The target is a viral A-type inclusion protein from Cytophagia, possibly a single domain of it.

Target sequence: MKHLFFFFAVSVLIVNQGCNNKAEHDHHETEVSSDANGALYDEVMKIHDEVMPKMNDLYKTKEALKKQIADTPNITEEKRKELEDKISKIEAASKSMMVWMREFNPPADSLGDVVVKEYLEDQLETVKKVKENILEVMPAEKN

Starting minibinder, 63 residues: SLEELERILLRLAFEIYKILMKIHDEIKNNNGLDDDEAEEIEQKIDQFHIDSFDLIKKIVDNL

Co-folded model of the target and the binder:
Amino acid sequence: MKHLFFFFAVSVLIVNQGCNNKAEHDHHETEVSSDANGALYDEVMKIHDEVMPKMNDLYKTKEALKKQIADTPNITEEKRKELEDKISKIEAASKSMMVWMREFNPPADSLGDVVVKEYLEDQLETVKKVKENILEVMPAEKN
Amino acid sequence: SLEELERILLRLAFEIYKILMKIHDEIKNNNGLDDDEAEEIEQKIDQFHIDSFDLIKKIVDNL
Repeated sequence: MKHLFFFFAVSVLIVNQGCNNKAEHDHHETEVSSDANGALYDEVMKIHDEVMPKMNDLYKTKEALKKQIADTPNITEEKRKELEDKISKIEAASKSMMVWMREFNPPADSLGDVVVKEYLEDQLETVKKVKENILEVMPAEKN
Repeated sequence: SLEELERILLRLAFEIYKILMKIHDEIKNNNGLDDDEAEEIEQKIDQFHIDSFDLIKKIVDNL
């Protein structure tokens, strides 16, 4: 639930401020599970942040391929289809990233650290696959 | 650090994207948009997110 997620985020900030009066830094390990899910969230978002600049590169690559088709009056049907297939794959990869972002919605922390952990682990695998799909359609690097 | 500032700004941009999409979904689910309008707005929100990432990186790179 979105309200529970908001309350949990506020509660975590308040707890860090209010609970610091009793061995919270030296002895209590309660935040270890919360820190672990925070680390998983950061891993997911690291991949998101790596992929987002590539989205503009894919757009530019797609536009260049469209221009190549338009600017090549004697293009063979085989070459035209090759370029069109690349364009289609770029569009599919780009869409997979945007769909992933729309659907990414971690469960409320009130459902428990294990539920949140399993979601984030699944999403990390999912966003890694999205990144792989995008890398597959990026222009090849010159050697 | 500039790297930490960049990360914070990118996370803010992502949270804004999620809020915009949730608002858009609410409007669409209440029949406030036809299918063509809904698709057009979705594409604009997607592009805004992409452009925001590029802008944030450019700003940080020039600091």

The site is mostly helical. Target M45, M52, M55, M98, M101 and the loop residue F104 offer a nonpolar surface, accompanied by polar H48, D49, N56 and R102. The binder meets it with two helices: the first carries R11, F14 and Y17, the second D46, H49, I50 and F53. Every structure and outcome here is a model's prediction rather than a measurement.

The first design is E42->Q/D54->N/D61->K, which, judged against the starting binder, confers improved predicted binding. Q42 gives up a salt bridge to target R102 but stays against it. N54 loses the hydrogen bond to target N56, and position 61 is off the interface. The binder shifts, and its K18 now hydrogen-bonds to the backbone of target M101, R102 and F104. Backbone carbonyls suit a lysine's charged tip, so this may explain the gain, though no single substitution can be credited. This design becomes the incumbent.

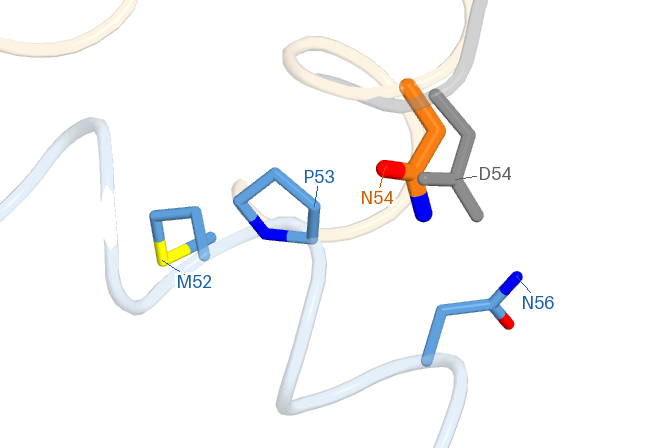
D54->N beside target M52, P53 and N56, with the old side chain gray, the new one orange and target residues blue. Here and below, any dashes link polar atoms that lie close in one sampled model; a bond that most other predictions lack is treated as absent in the text.

Y17->N/K28->D/D46->K may render the binder far less potent than the incumbent. The model cannot place it reliably. Y17 had rested on target M101, and D46 had paired with target R102; position 28 had no lasting contact. Asparagine offers little surface to a methionine, and lysine would plausibly repel the arginine.

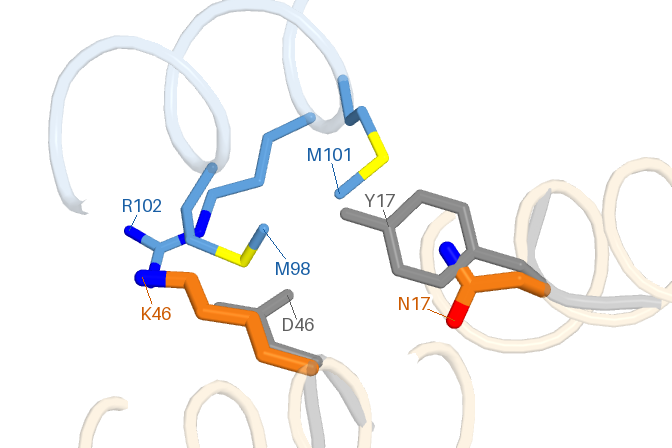
D46->K and Y17->N superimposed on the earlier pose, with target M98, M101 and R102.

Against the incumbent, R11->K/E15->L likely ties on binding. R11 lay along target M45 and paired with D49; in a shifted pose, K11 pairs with target D42 instead. L15 loses a marginal contact with target Y41. One salt bridge seems to stand in for another, and the incumbent stays.

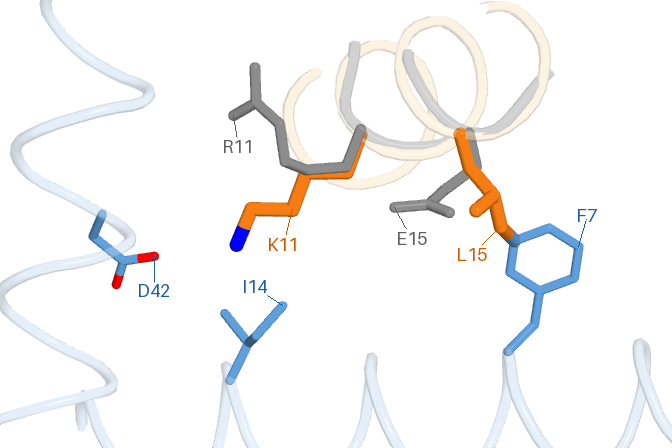
R11->K and E15->L with target F7, I14 and D42, the old binder superimposed on the new pose.

When introduced into the incumbent, L10->V/Y17->Q/I50->Y is predicted to impair binding severely. No dependable arrangement emerges. L10 only grazed target D49, but Y17 covered target M101 and I50 sat against target M52 and M98. Losing one ring and forcing another among the methionines could each be responsible.

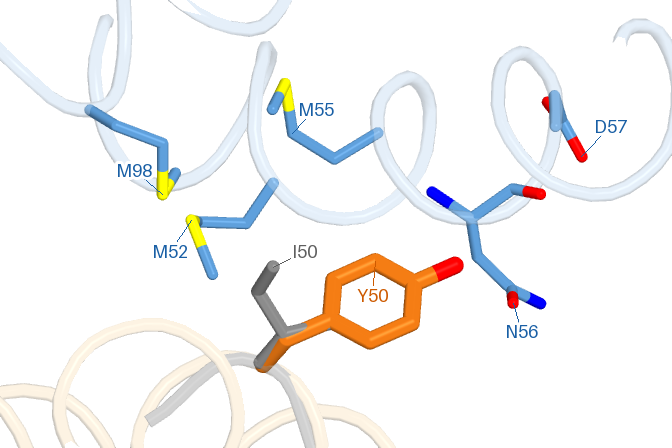
I50->Y superimposed on the earlier pose, with target M52, M55, N56 and M98.

Judged against the incumbent, Q42->M/F53->Y confers diminished predicted binding. M42 lies against target R102 as glutamine did. Y53 retains target H48, D49 and M52 and adds a hydrogen bond to D49, but leaves P53. The extra bond does not secure a gain, and the contacts do not clearly explain the loss.

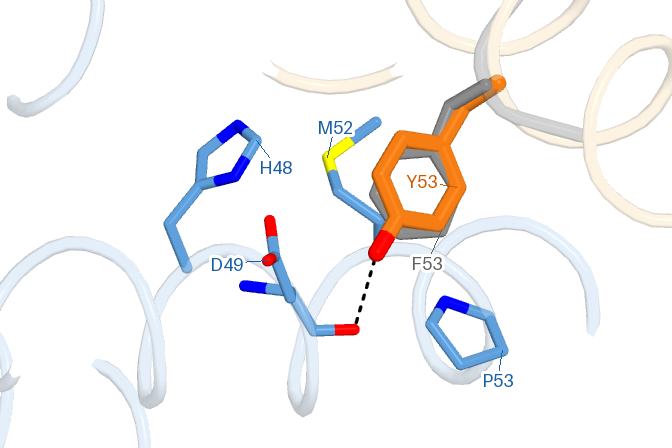
F53->Y with target H48, D49, M52 and P53.

L12->I/F53->H may render the binder more potent than the incumbent. Position 12 stays away from the target. H53 keeps target D49 and M52 while releasing H48 and P53, and binder K57 reaches target P53. A smaller, polar ring plausibly suits the neighboring aspartate, although I12 could contribute indirectly. Both substitutions are carried forward.

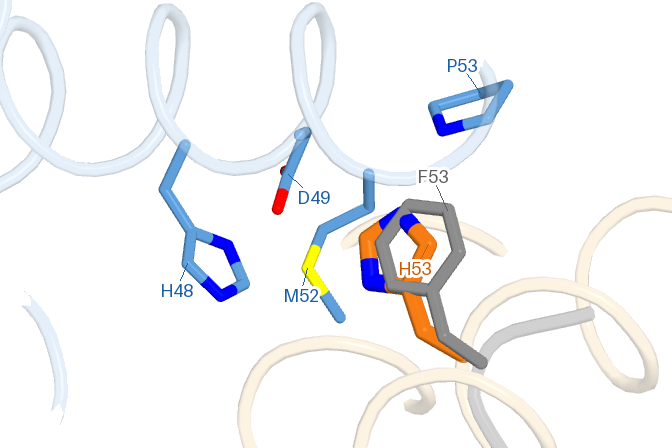
F53->H with target H48, D49, M52 and P53.

Against the new incumbent, R7->I/L10->K/H53->F likely loses on binding. Position 7 has no persistent contact, and K10 touches target D49 as leucine did, without forming a salt bridge. F53 regains target H48, and binder F14 picks up target M101. The added contact does not pay, consistent with a preference for histidine at 53.

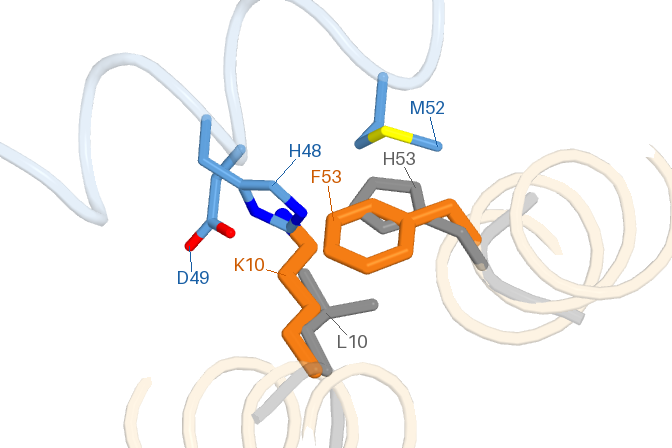
H53->F and L10->K with target H48, D49 and M52, the old binder superimposed on the new pose.

Introducing F14->W/Y17->F sharply impairs modelled binding. W14 keeps target M45, H48 and F104, adds W100 and M101, and hydrogen-bonds to the M101 backbone. F17 spreads from target M101 to M98 and R102. But the binder moves: its Q42 leaves target R102, its D46 loses the salt bridge there, and its H49 no longer bonds to target H48. The first helix seems to gain at the second's expense.

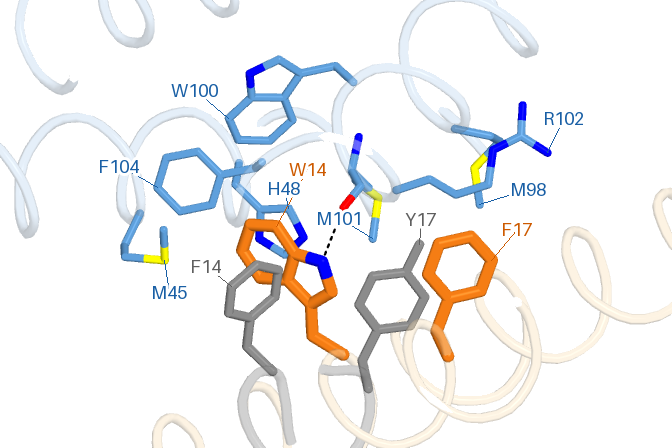
F14->W and Y17->F with target M45, H48, M98, W100, M101, R102 and F104.

Judged against the incumbent, L10->F/N54->F confers weaker predicted binding. F10 meets target D49 just as leucine did. N54, which in the incumbent hydrogen-bonds to the backbone of target M52, becomes a ring that only brushes target N56 in an altered pose. Phenylalanine cannot replace that bond, a plausible cause of the loss.

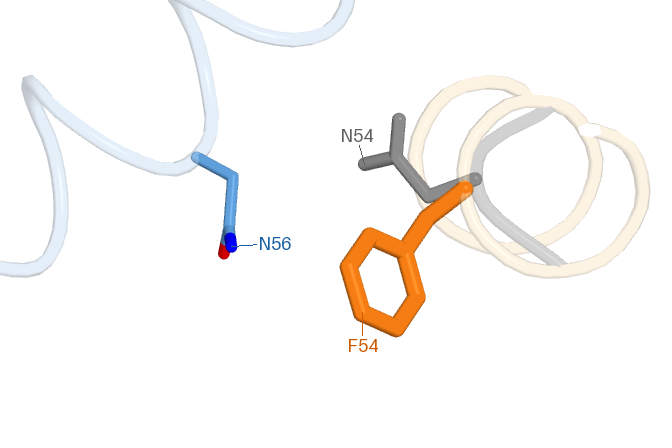
N54->F with target N56, the old binder superimposed on the new pose.

E15->A/M21->K may make the binder more potent than the incumbent. A15 drops a faint contact with target Y41, and K21 lies against target R102 as methionine did. Binder K57 leaves target P53, but D46, I50 and N54 settle against target R102, M101 and M52, respectively. The benefit may come from this closer seating of the second helix, perhaps aided by alanine's helix propensity. This design becomes the incumbent.

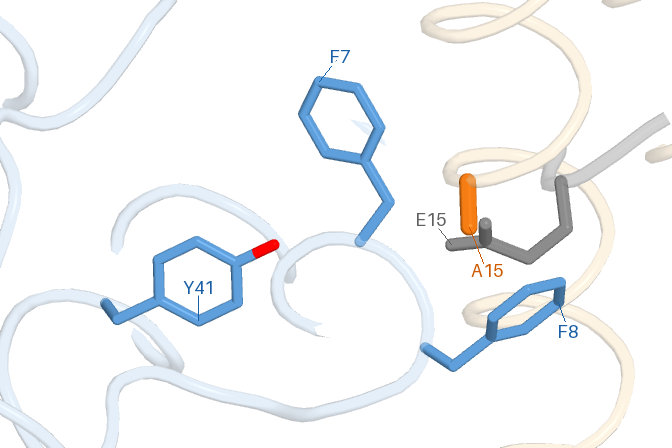
E15->A with target F7, F8 and Y41.

Against the incumbent, Y17->M/N54->Y likely loses on binding by a wide margin. M17 still touches target M101, but Y54 abandons the hydrogen bonds to target N56 and the M52 backbone. As the binder repositions, its R11 leaves target M45 and D49 for Y41. New bonds from binder R7 to target D42 and binder H53 to target D49 apparently cannot compensate.

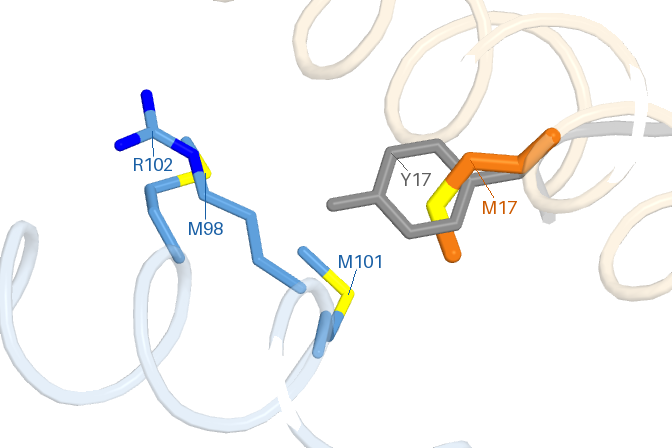
Y17->M with target M98, M101 and R102.

When introduced into the incumbent, D46->W/N54->I is expected to impair binding. W46 reaches across target M52, M55, M97, M98 and M101 but forfeits the salt bridge to R102. I54 touches target P53 and N56 without asparagine's hydrogen bonds. The binder moves, and its K21, E39 and Q42 also release target R102. Broad nonpolar contact seems a poor exchange for these polar anchors.

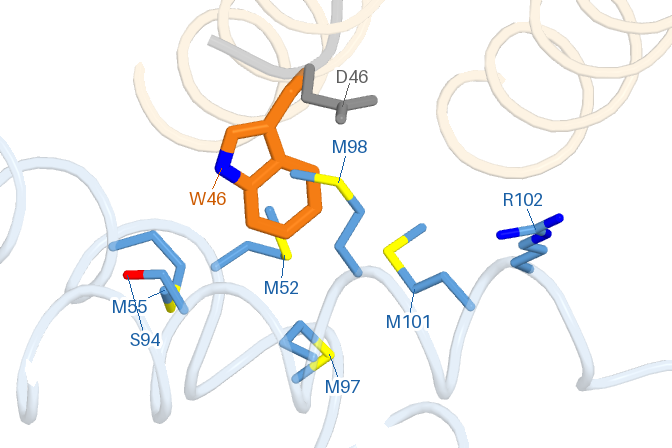
D46->W with target M52, M55, M97, M98, M101 and R102.

Judged against the incumbent, R11->H/Y17->F confers greatly diminished predicted binding. The model finds no convincing placement. Histidine is shorter than arginine and mostly uncharged, so it probably cannot both cover target M45 and pair with D49. F17 lacks only a hydroxyl, yet this is its second appearance in a large loss; the tyrosine's contact with target M101 does not explain why.

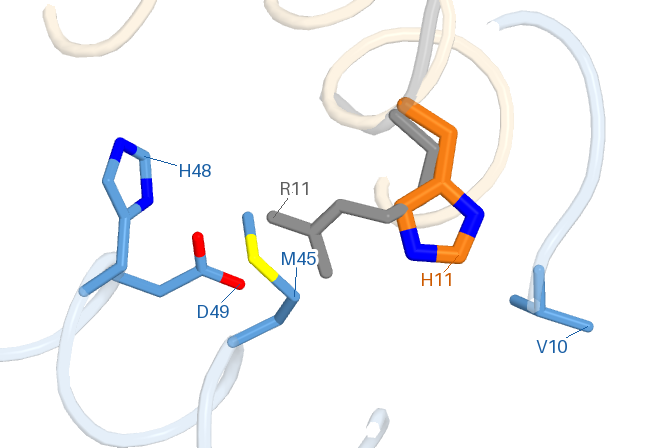
R11->H superimposed on the earlier pose, with target V10, M45, H48 and D49.

H24->K/Q42->M/H53->F may leave the binder less potent than the incumbent. Position 24 remains off the interface, and M42 stays against target R102. F53 adds target H48 and P53, but binder I50 leaves target M101, D46 sits less closely against target R102, and N54 loses its backbone bond to target M52. The larger ring may unseat its own helix, though M42 also recurs from an earlier loss.

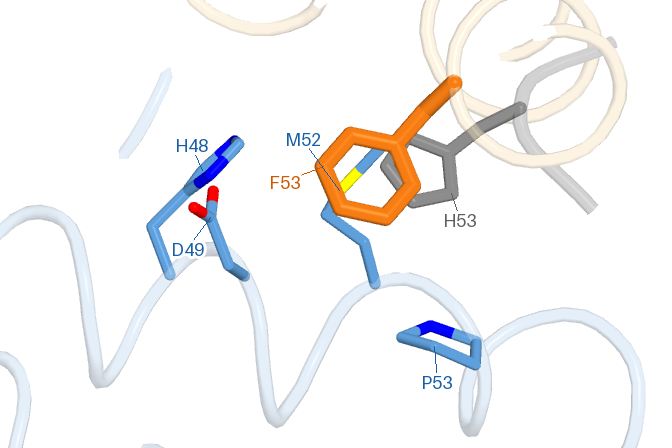
H53->F with target H48, D49, M52 and P53.

Against the incumbent, K18->D/H49->E likely loses heavily on binding. Its placement is too uncertain to read. Aspartate cannot donate K18's hydrogen bonds to the backbone of target M101, R102 and F104. Binder H49 had bonded to target H48 and touched M101, and glutamate there would bring a charge against that methionine. Either change could be costly.

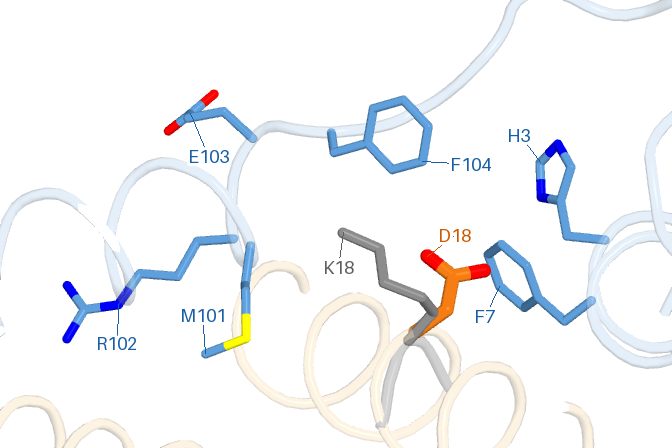
K18->D superimposed on the earlier pose, with target M101, R102, E103 and F104.

Introducing F14->W/K18->R has essentially no effect on predicted binding. W14 keeps target M45, H48 and F104, adds M101 and hydrogen-bonds to Y41. R18 trades lysine's backbone bonds for one to target N105, and binder I50 slips off target M101 as the pose changes. Tryptophan can thus be accommodated, which casts more suspicion on F17 in their earlier pairing. The incumbent stays.

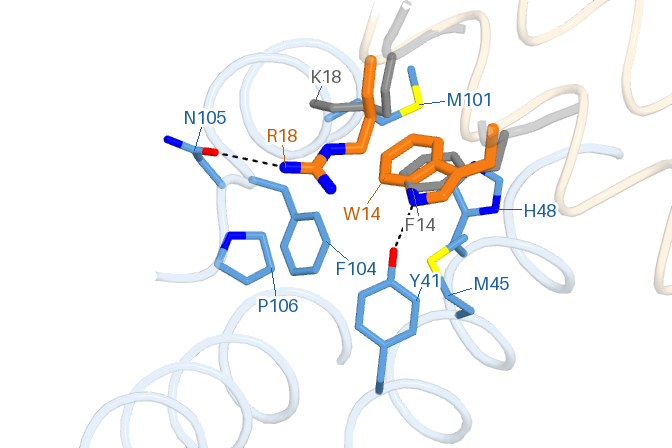
F14->W and K18->R with target Y41, M45, H48, M101, F104 and N105.

Judged against the incumbent, A15->T/K18->E/Q42->I confers diminished predicted binding. T15 makes no lasting contact, and I42 remains against target R102. E18 only skims target F104 and P106, while the binder shifts so that its K21 takes over the backbone hydrogen bonds. The rescue seems incomplete, as binder I50 and N54 draw away from target M101 and M52.

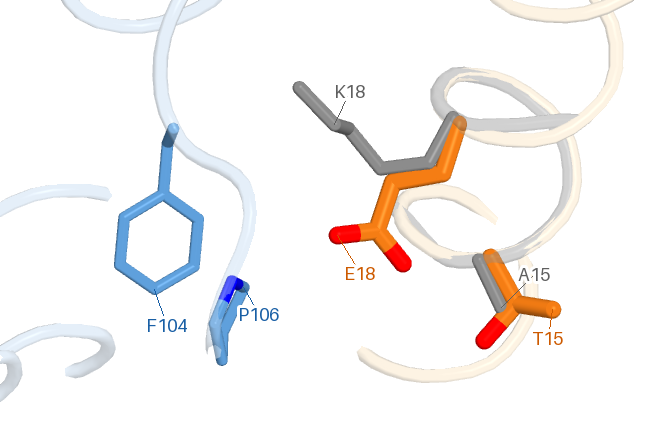
K18->E and A15->T with target F104 and P106, the old binder superimposed on the new pose.

The best design is therefore the incumbent carrying L12->I/E15->A/M21->K/E42->Q/F53->H/D54->N/D61->K. Its predicted binding is far better than the start's, and the model is confident of its interface.

Final sequence: SLEELERILLRIAFAIYKILKKIHDEIKNNNGLDDDEAEEIQQKIDQFHIDSHNLIKKIVKNL

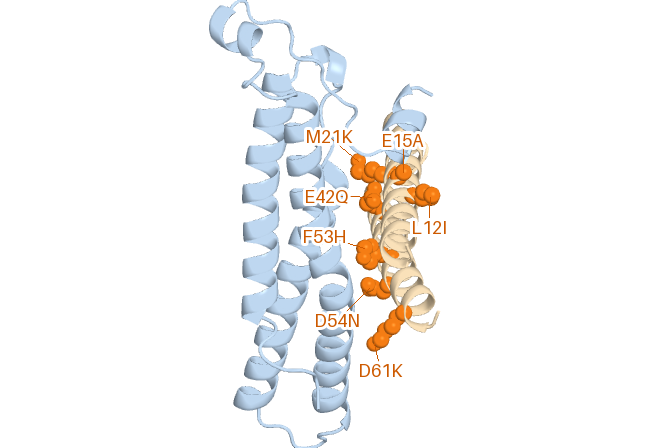
The final complex, target pale blue and binder pale orange, with side chains that differ from the start as orange spheres.

The predictions favor a binder that covers the target's methionines while keeping polar anchors around them, though every substitution was tested in combination. On the first helix, they favor a long cation at 11 for target D49 or D42, an aromatic at 14 over target M45, H48 and F104, tyrosine at 17 against target M101, and a cationic hydrogen-bond donor at 18 for the loop around target F104.

On the second helix, they favor aspartate at 46 for target R102, supported by binder E39, Q42 and the first helix's K21. Binder H49 bonds to target H48, I50 fits among target M52, M55 and M101, H53 sits beside target D49, and N54 bonds to target N56 and the M52 backbone. They disfavor replacing Y17 or D46, acids at 18, larger rings at 53, and bulky or nonpolar side chains at 54, even when the replacement touches more of the target.